# Reading an antibody interface with ribosome-binding factor A

The target is ribosome-binding factor A from Bacteroidota, a bacterial protein that helps the small ribosomal subunit mature. The binding site spans several strands and the neighbouring helices and loops.

Target sequence: METKRQQKVARLLQKELAEIFQNETHLTSNQDLITVTQVNISKDLSVVRVFLSIFSTKDKMLTLNLINDKKKEIRFKLGQRIKNQLRAVPELIFYLDDTLDHLENIDNLLKK

Starting antibody Fv: VH: EVQLVQSGAEVKKPGSSVKVSCKASGGIFRNYADSWVRQAPGQGLEWMGVIFPYQDHADYAQKFQGRVTITADESTSTAYMELSSLRSEDTAVYYCARTNVSRPDWGFDYWGQGTLVTVSS VL: NFMLTQPHSVSESPGKTVTISCTRSSGSIGSGPVQWYQQRPGSAPTTVIYRNNERPSGVPDRFSGSIDSSSNSASLTISGLKTEDEADYYCQSFDTNVFVFVFGGGTKLTVL

This is the structural model for those sequences.
Amino acid sequence: METKRQQKVARLLQKELAEIFQNETHLTSNQDLITVTQVNISKDLSVVRVFLSIFSTKDKMLTLNLINDKKKEIRFKLGQRIKNQLRAVPELIFYLDDTLDHLENIDNLLKK
Amino acid sequence: EVQLVQSGAEVKKPGSSVKVSCKASGGIFRNYADSWVRQAPGQGLEWMGVIFPYQDHADYAQKFQGRVTITADESTSTAYMELSSLRSEDTAVYYCARTNVSRPDWGFDYWGQGTLVTVSS
Amino acid sequence: NFMLTQPHSVSESPGKTVTISCTRSSGSIGSGPVQWYQQRPGSAPTTVIYRNNERPSGVPDRFSGSIDSSSNSASLTISGLKTEDEADYYCQSFDTNVFVFVFGGGTKLTVL
Repeated sequence: METKRQQKVARLLQKELAEIFQNETHLTSNQDLITVTQVNISKDLSVVRVFLSIFSTKDKMLTLNLINDKKKEIRFKLGQRIKNQLRAVPELIFYLDDTLDHLENIDNLLKK
Repeated sequence: EVQLVQSGAEVKKPGSSVKVSCKASGGIFRNYADSWVRQAPGQGLEWMGVIFPYQDHADYAQKFQGRVTITADESTSTAYMELSSLRSEDTAVYYCARTNVSRPDWGFDYWGQGTLVTVSS
Repeated sequence: NFMLTQPHSVSESPGKTVTISCTRSSGSIGSGPVQWYQQRPGSAPTTVIYRNNERPSGVPDRFSGSIDSSSNSASLTISGLKTEDEADYYCQSFDTNVFVFVFGGGTKLTVL
């Protein structure tokens, strides 16, 4: 939300995190599809909340736990990608977002 | 299944602090976020803040920023809420409530029994 | 962030149907799932509807939920009203932009 700076940083982080998940398939144990659906950054830019849509052949929570176990590695890779654009790498916090799983139900409930 | 048991009622003086605990049994600790919700007498539900698994800090409603601290201890399956600089308006029942983080409807699946905190001189 | 507005009270006779509204002040009602809680005096809230229209196990099917884009609102509908349905009802959603949980102001249901 709010400031233009937060919005610009959020877009940058969303793009770079999406590329990390696309390019670094070893971050999960399966052929999971991970989409970064939203990024929310704190006012002081120290913490970023990363919302993930996970399409998994097994267990979304297992995949989320694997991602969290590798949080330091992901943060390091992010730092390498943004070193010329941001002075400090935010702490990463990952959340499930199953909005994509429920879009058809939401459309059916909405009347127009 | 998850069950949440809170610490007992407290009577406090203005200016002091209170710390309420919420012990969880059942479920997998890191599958849940712990929120605190209060309800003043005759009033509605008011969300105070939340701590998510894998986080070392909590998120707070703006109204309580600077006065509330929420923590969790995975080893004891217990969440805590501490509210400082108490005023008479802080008299309320304080609930802990849990959200399953694998289900992003962001609802409260489980509630503690509530803890009455009375602030009076 | 947004607010959720409910009527302060509603009343209806046993056997009849009541609808409690929950209007979202900004952003689409469909962008965040809506939960409904029932609270009797002296008790913690309990969920009667989650994800807009789903019922937890044990909640009678006479409780139903819906959302409507034209009024930007959610609704809790209770048919076949019973005296035991007399309680306070709260809607709730989550604002991912500012990372806050939002409750409606609550509605007292009286069954006369």

Every effect described here rests on a structure prediction model's assessment of the interface, so structures and outcomes alike are computed, not measured. Numbering is sequential along each chain. Antibody residues are marked VH or VL, and unmarked residues belong to the target. Each round mutates the parent, the best design so far.

## Round 1

What does VH Ser102Asn do to a CDR-H3 position resting against the target's Met61?

The variant is predicted to bind worse and is set aside. It has no reliable modelled pose, leaving the cause unclear.

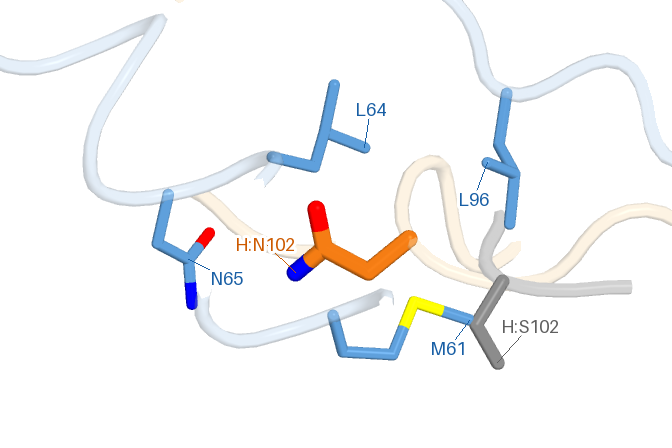
VH Ser102Asn is shown with the old side chain gray, the new one orange, and target Met61, Leu64, Asn65 and Leu96 blue. Only one of the repeated predictions is pictured each time, with dashes for its possible hydrogen bonds; the text counts only contacts that most of the models share.

## Round 2

VL Asn52 in CDR-L2 lies against Leu109. How does the hydrophobic replacement VL Asn52Ile fare?

Computed binding holds about level, and the parent stays. Isoleucine touches Ile106 instead, while VH Ser102 loses Met61, suggesting an exchange of contacts with little net benefit.

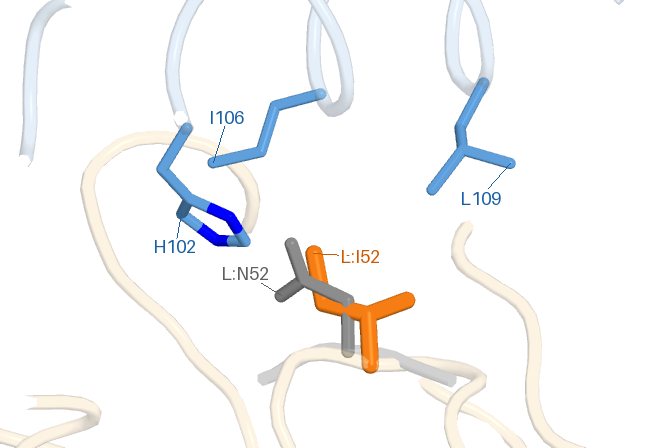
VL Asn52Ile appears with target His102, Ile106 and Leu109.

## Round 3

VH Pro104 in CDR-H3 sits against Leu96, Asp97 and Asp98. What follows from VH Pro104Ala?

Computed binding goes up, and the mutation is kept. Alanine touches only Leu96, so added packing is not the explanation. Removing the proline ring frees a backbone NH and may let the loop settle more comfortably.

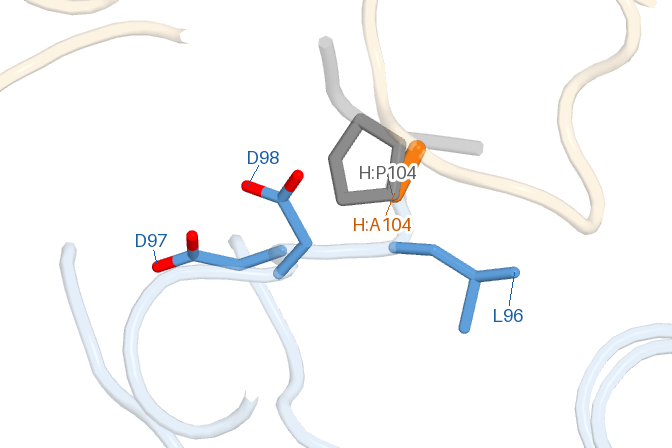
VH Pro104Ala appears with target Leu96, Asp97 and Asp98.

## Round 4

What happens when VH Tyr54Leu, VH Arg103Gln and VL Phe99Leu come together? In the parent, the CDR-H2 tyrosine contacts Asn65 and Asn68, hydrogen-bonding to Asn65 and, through its backbone, to Lys71. The CDR-H3 arginine grazes Asp98, and the CDR-L3 phenylalanine nestles against Arg49, Phe51 and Tyr95.

The combination is predicted to bind far worse and is dropped. The model cannot place it with confidence. Losing two aromatic rings is a plausible cause, but no mutation can be singled out.

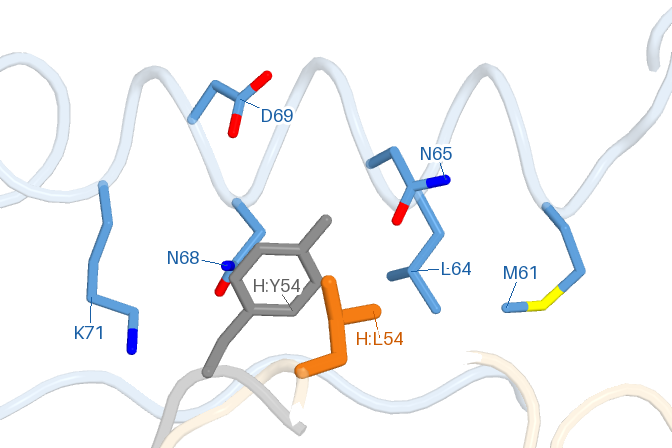
VH Tyr54Leu appears with target residues including Asn65, Asn68 and Lys71.

## Round 5

How does VL Phe99Trp suit the patch formed by Arg49, Phe51 and Tyr95, which the phenylalanine touches?

Computed binding goes down sharply, so phenylalanine stays. No dependable pose emerges. Tryptophan is also aromatic, so the size and shape of the ring probably matter here.

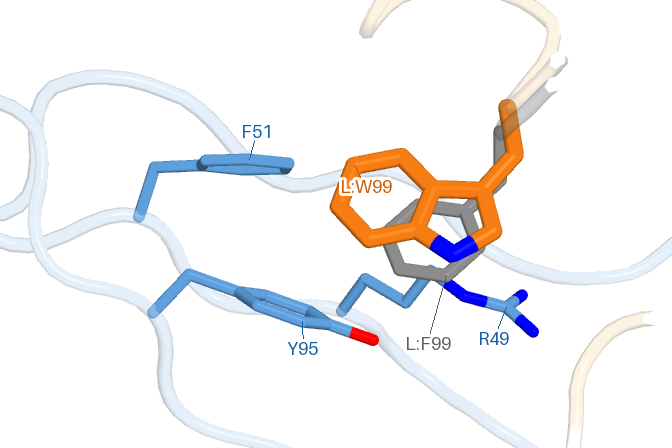
VL Phe99Trp appears with target Arg49, Phe51 and Tyr95.

## Round 6

VL Thr96 in CDR-L3 touches Phe51 and hydrogen-bonds to Gln38 and, through its backbone, to Asn40. What does removing a methyl group with VL Thr96Ser do?

Predicted binding is about the same, and the parent is retained. Serine preserves these contacts, suggesting the methyl is dispensable. Elsewhere, VL Arg51 gains a hydrogen bond to His102.

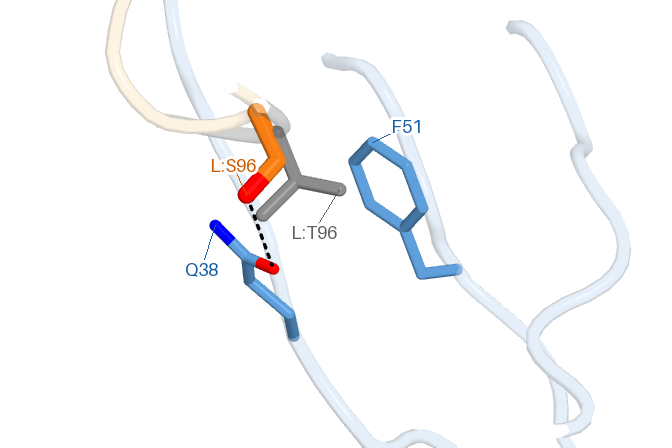
VL Thr96Ser appears with target Gln38 and Phe51.

## Round 7

In the current parent, VL Asn52 has no steady target partner. What comes of VL Asn52Phe?

Computed binding hardly moves, and asparagine remains. The ring reaches Ile106 and Leu109, but as with isoleucine, hydrophobic contact here seems to add little.

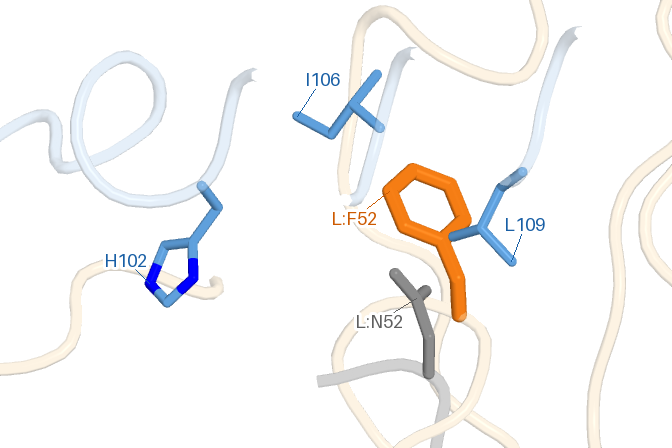
VL Asn52Phe appears with target His102, Ile106 and Leu109.

## Round 8

VH Trp106 in CDR-H3 leans on Phe51 and Tyr95. How does VH Trp106Val compare?

It is predicted to bind far worse and is discarded. Its pose is uncertain, but a small, branched valine probably cannot cover these target rings as the broad indole does.

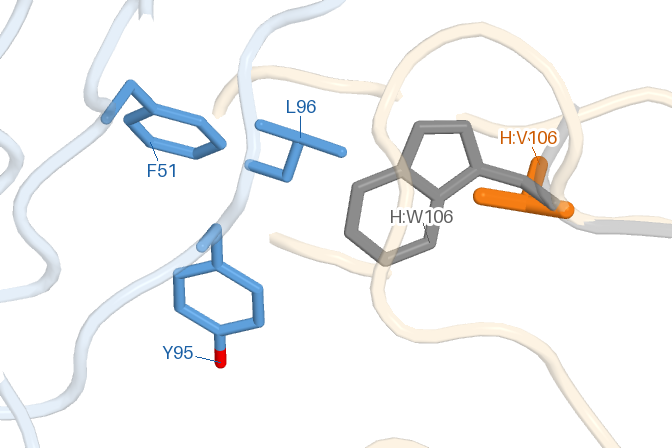
VH Trp106Val appears with target Phe51, Tyr95 and Leu96.

## Round 9

VH Val101 in CDR-H3 touches Met61 on a target helix. What is the effect of VH Val101Leu?

The variant is predicted to bind better and becomes the parent. Leucine still meets Met61, and its longer reach may suit that flexible, nonpolar side chain. VH Asn31 gains contact with Met61 and a hydrogen bond to Asn65, while VH Trp106 loses Phe51.

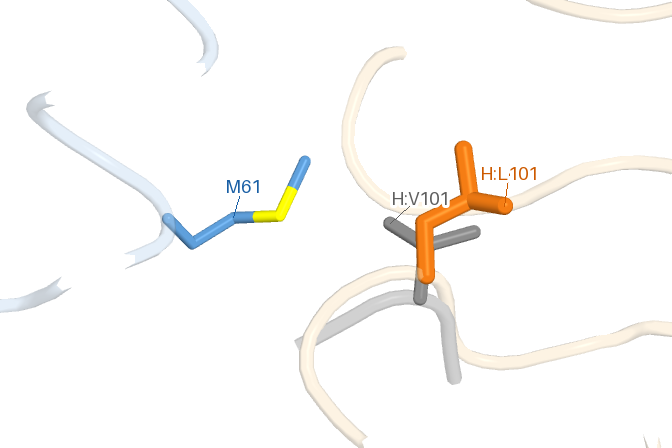
VH Val101Leu appears with target Met61.

## Round 10

VL Arg51 in CDR-L2 forms a salt bridge with Asp98 and touches His102. What changes with VL Arg51Ser?

Computed binding is roughly unchanged, and the parent stands. Serine finds no steady partner. VH Tyr54 trades its Asn68 contact for a hydrogen bond to Asp69, and VH Trp106 regains Phe51. The salt bridge appears either minor or readily offset.

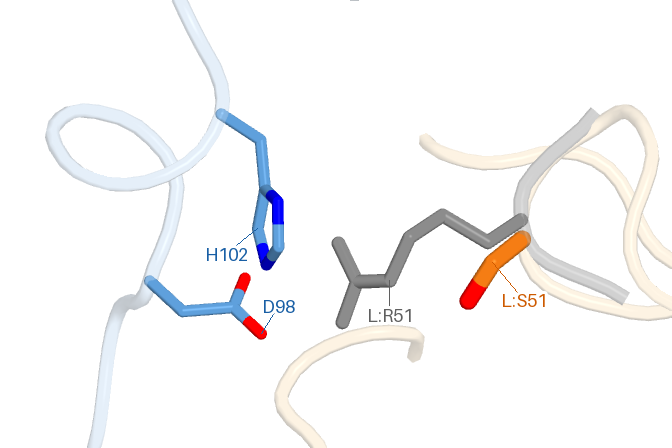
VL Arg51Ser appears with target Asp98 and His102.

## Round 11

VH Thr99 in CDR-H3 makes no lasting target contact. What does VH Thr99Glu do?

Computed binding goes up greatly, and glutamate is carried forward. It has no steady target contact either, so direct interactions do not explain the gain.

Elsewhere, VH Tyr54 gains contact with Leu64 and a hydrogen bond from its backbone to Asn68, and VH Gln55 bonds to Lys71. The links from VH Asn31 to Asn65, VH Ser102 to Met61 and VL Arg51 to Asp98 disappear. Glutamate may act indirectly, by shifting how the loops sit.

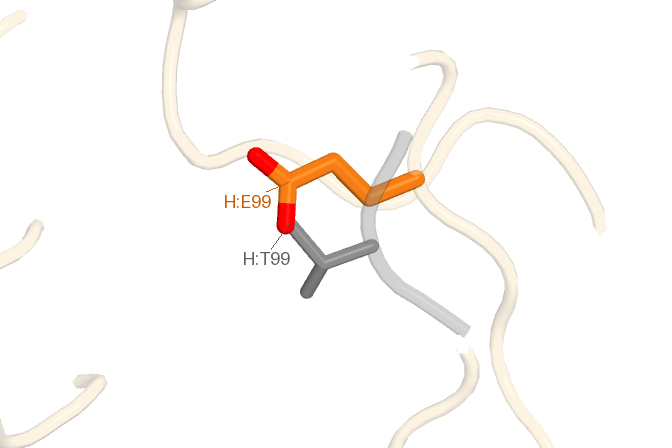
VH Thr99Glu is shown with no target residue near enough to draw.

## Round 12

How do VH Ser102Asn, VL Pro33Tyr and VL Val100Asp fare together? The serine only brushes Lys60, Met61 and Asp98, while the CDR-L1 proline and CDR-L3 valine have no steady target contacts.

This variant is predicted to bind better, and all three mutations are kept. The asparagine rests on Met61 and hydrogen-bonds to the backbones of Lys60 and Met61. The tyrosine meets His102, which VL Arg51 releases, and the aspartate finds no steady partner. VH Tyr54 also gains contact with Met61.

VH Ser102Asn alone lowers computed binding in round 1, so either its surroundings now suit it or its companions outweigh it. The credit belongs to the set.

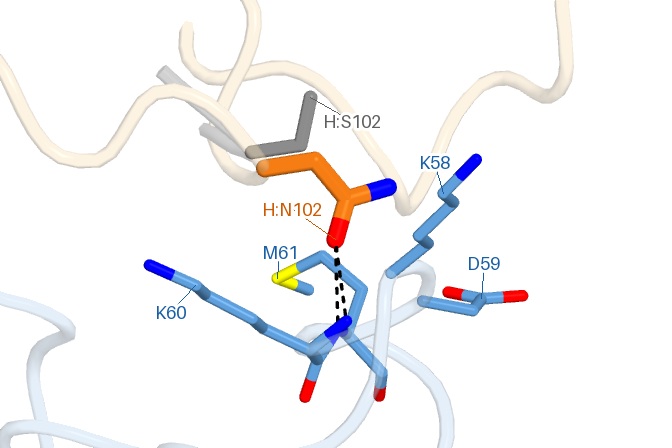
VH Ser102Asn appears with target Lys58, Asp59, Lys60 and Met61.

## Round 13

What results from combining VH Tyr54Ser, VH Asp59Phe and VL Phe94Asn? The tyrosine lies against Met61 and Leu64, and hydrogen-bonds to the target's Phe94 backbone and, through its own backbone, to Asn68. The CDR-H2 aspartate forms a salt bridge with Arg49 and a hydrogen bond with Tyr95. The CDR-L3 phenylalanine just skims Phe51.

Computed binding goes down steeply, and none is kept. The model settles on no trustworthy pose. Losing both ring packing and a charge pair could explain the fall, though the effects cannot be separated.

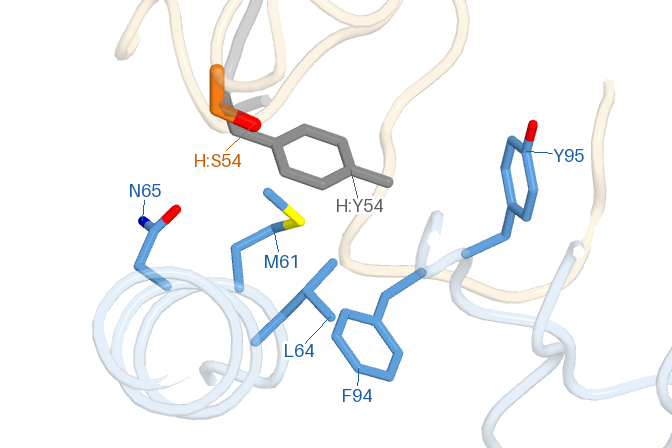
VH Tyr54Ser is laid onto the parent's pose, with target Met61, Leu64, Asn65, Phe94 and Tyr95.

## Round 14

VH Arg103 makes only glancing contact with Asp98. How does VH Arg103Gly turn out?

It is predicted to bind far worse, so arginine stays. The variant cannot be placed reliably, and so faint a contact does not explain the drop. Arginine may support the shape of CDR-H3, or glycine may make the loop too flexible.

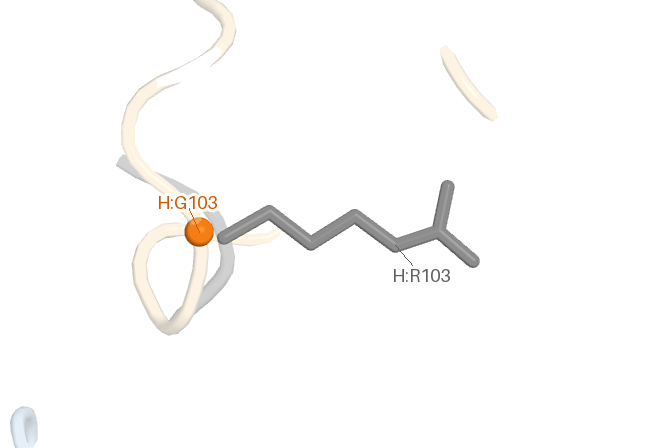
VH Arg103Gly is laid onto the parent's pose, with no target residue near enough to draw.

## Round 15

VL Asn97 in CDR-L3 hydrogen-bonds to Gln38. What happens with VL Asn97Ser?

Predicted binding stays about level, and the parent is unchanged. Serine only grazes Gln38 and Asn40, while VL Tyr33 gains a hydrogen bond to the Asp98 backbone, perhaps compensating.

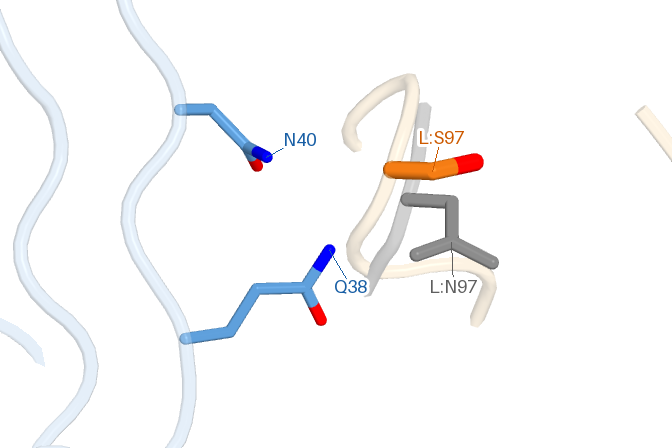
VL Asn97Ser appears with target Gln38 and Asn40.

## Round 16

VH Phe52 in CDR-H2 rests against Tyr95. How does VH Phe52Ile perform?

Computed binding goes down by a wide margin, and phenylalanine is retained. Isoleucine still touches Tyr95, but hydrogen bonds from the VH Tyr54 backbone to Asn68 and from VH His57 to Tyr95 vanish. The flat ring probably helps position its neighbours in the loop.

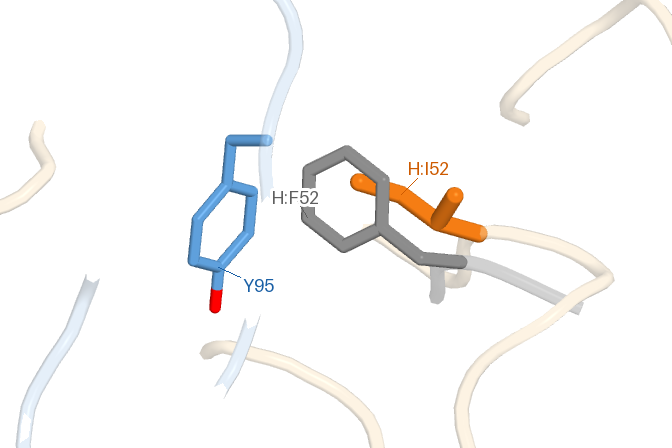
VH Phe52Ile appears with target Tyr95.

## What does this target want from a binder?

The best design comes from round 12 and is predicted to bind far better than the start, with a confidently modelled interface. It carries VH Thr99Glu, VH Val101Leu, VH Ser102Asn, VH Pro104Ala, VL Pro33Tyr and VL Val100Asp.

Final sequence: VH: EVQLVQSGAEVKKPGSSVKVSCKASGGIFRNYADSWVRQAPGQGLEWMGVIFPYQDHADYAQKFQGRVTITADESTSTAYMELSSLRSEDTAVYYCARENLNRADWGFDYWGQGTLVTVSS VL: NFMLTQPHSVSESPGKTVTISCTRSSGSIGSGYVQWYQQRPGSAPTTVIYRNNERPSGVPDRFSGSIDSSSNSASLTISGLKTEDEADYYCQSFDTNVFDFVFGGGTKLTVL

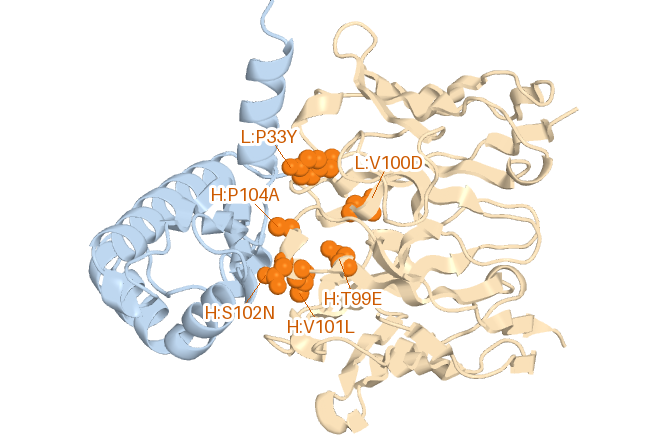
The final complex shows the target in pale blue and the binder in pale orange, with side chains that differ from the start as orange spheres.

The predictions favor aromatic coverage of the target's strands around Phe51 and Tyr95, supplied by VH Phe52, VH Trp106 and VL Phe99. Alongside these, VH Asp59 pairs with Arg49 and VH Tyr54 meets the helix bearing Met61, although those two antibody positions are tested only in combinations.

In CDR-H3, they favor leucine at VH 101 against Met61, alanine over proline at VH 104, and VH Glu99 and VH Arg103 despite little direct contact. VH Asn102, VL Tyr33 and VL Asp100 are favored as a group. VL positions 51, 52, 96 and 97 tolerate the replacements tried without a clear gain.

The predictions argue against replacing the central rings with aliphatic side chains, enlarging VL Phe99 to tryptophan, or putting glycine at VH 103.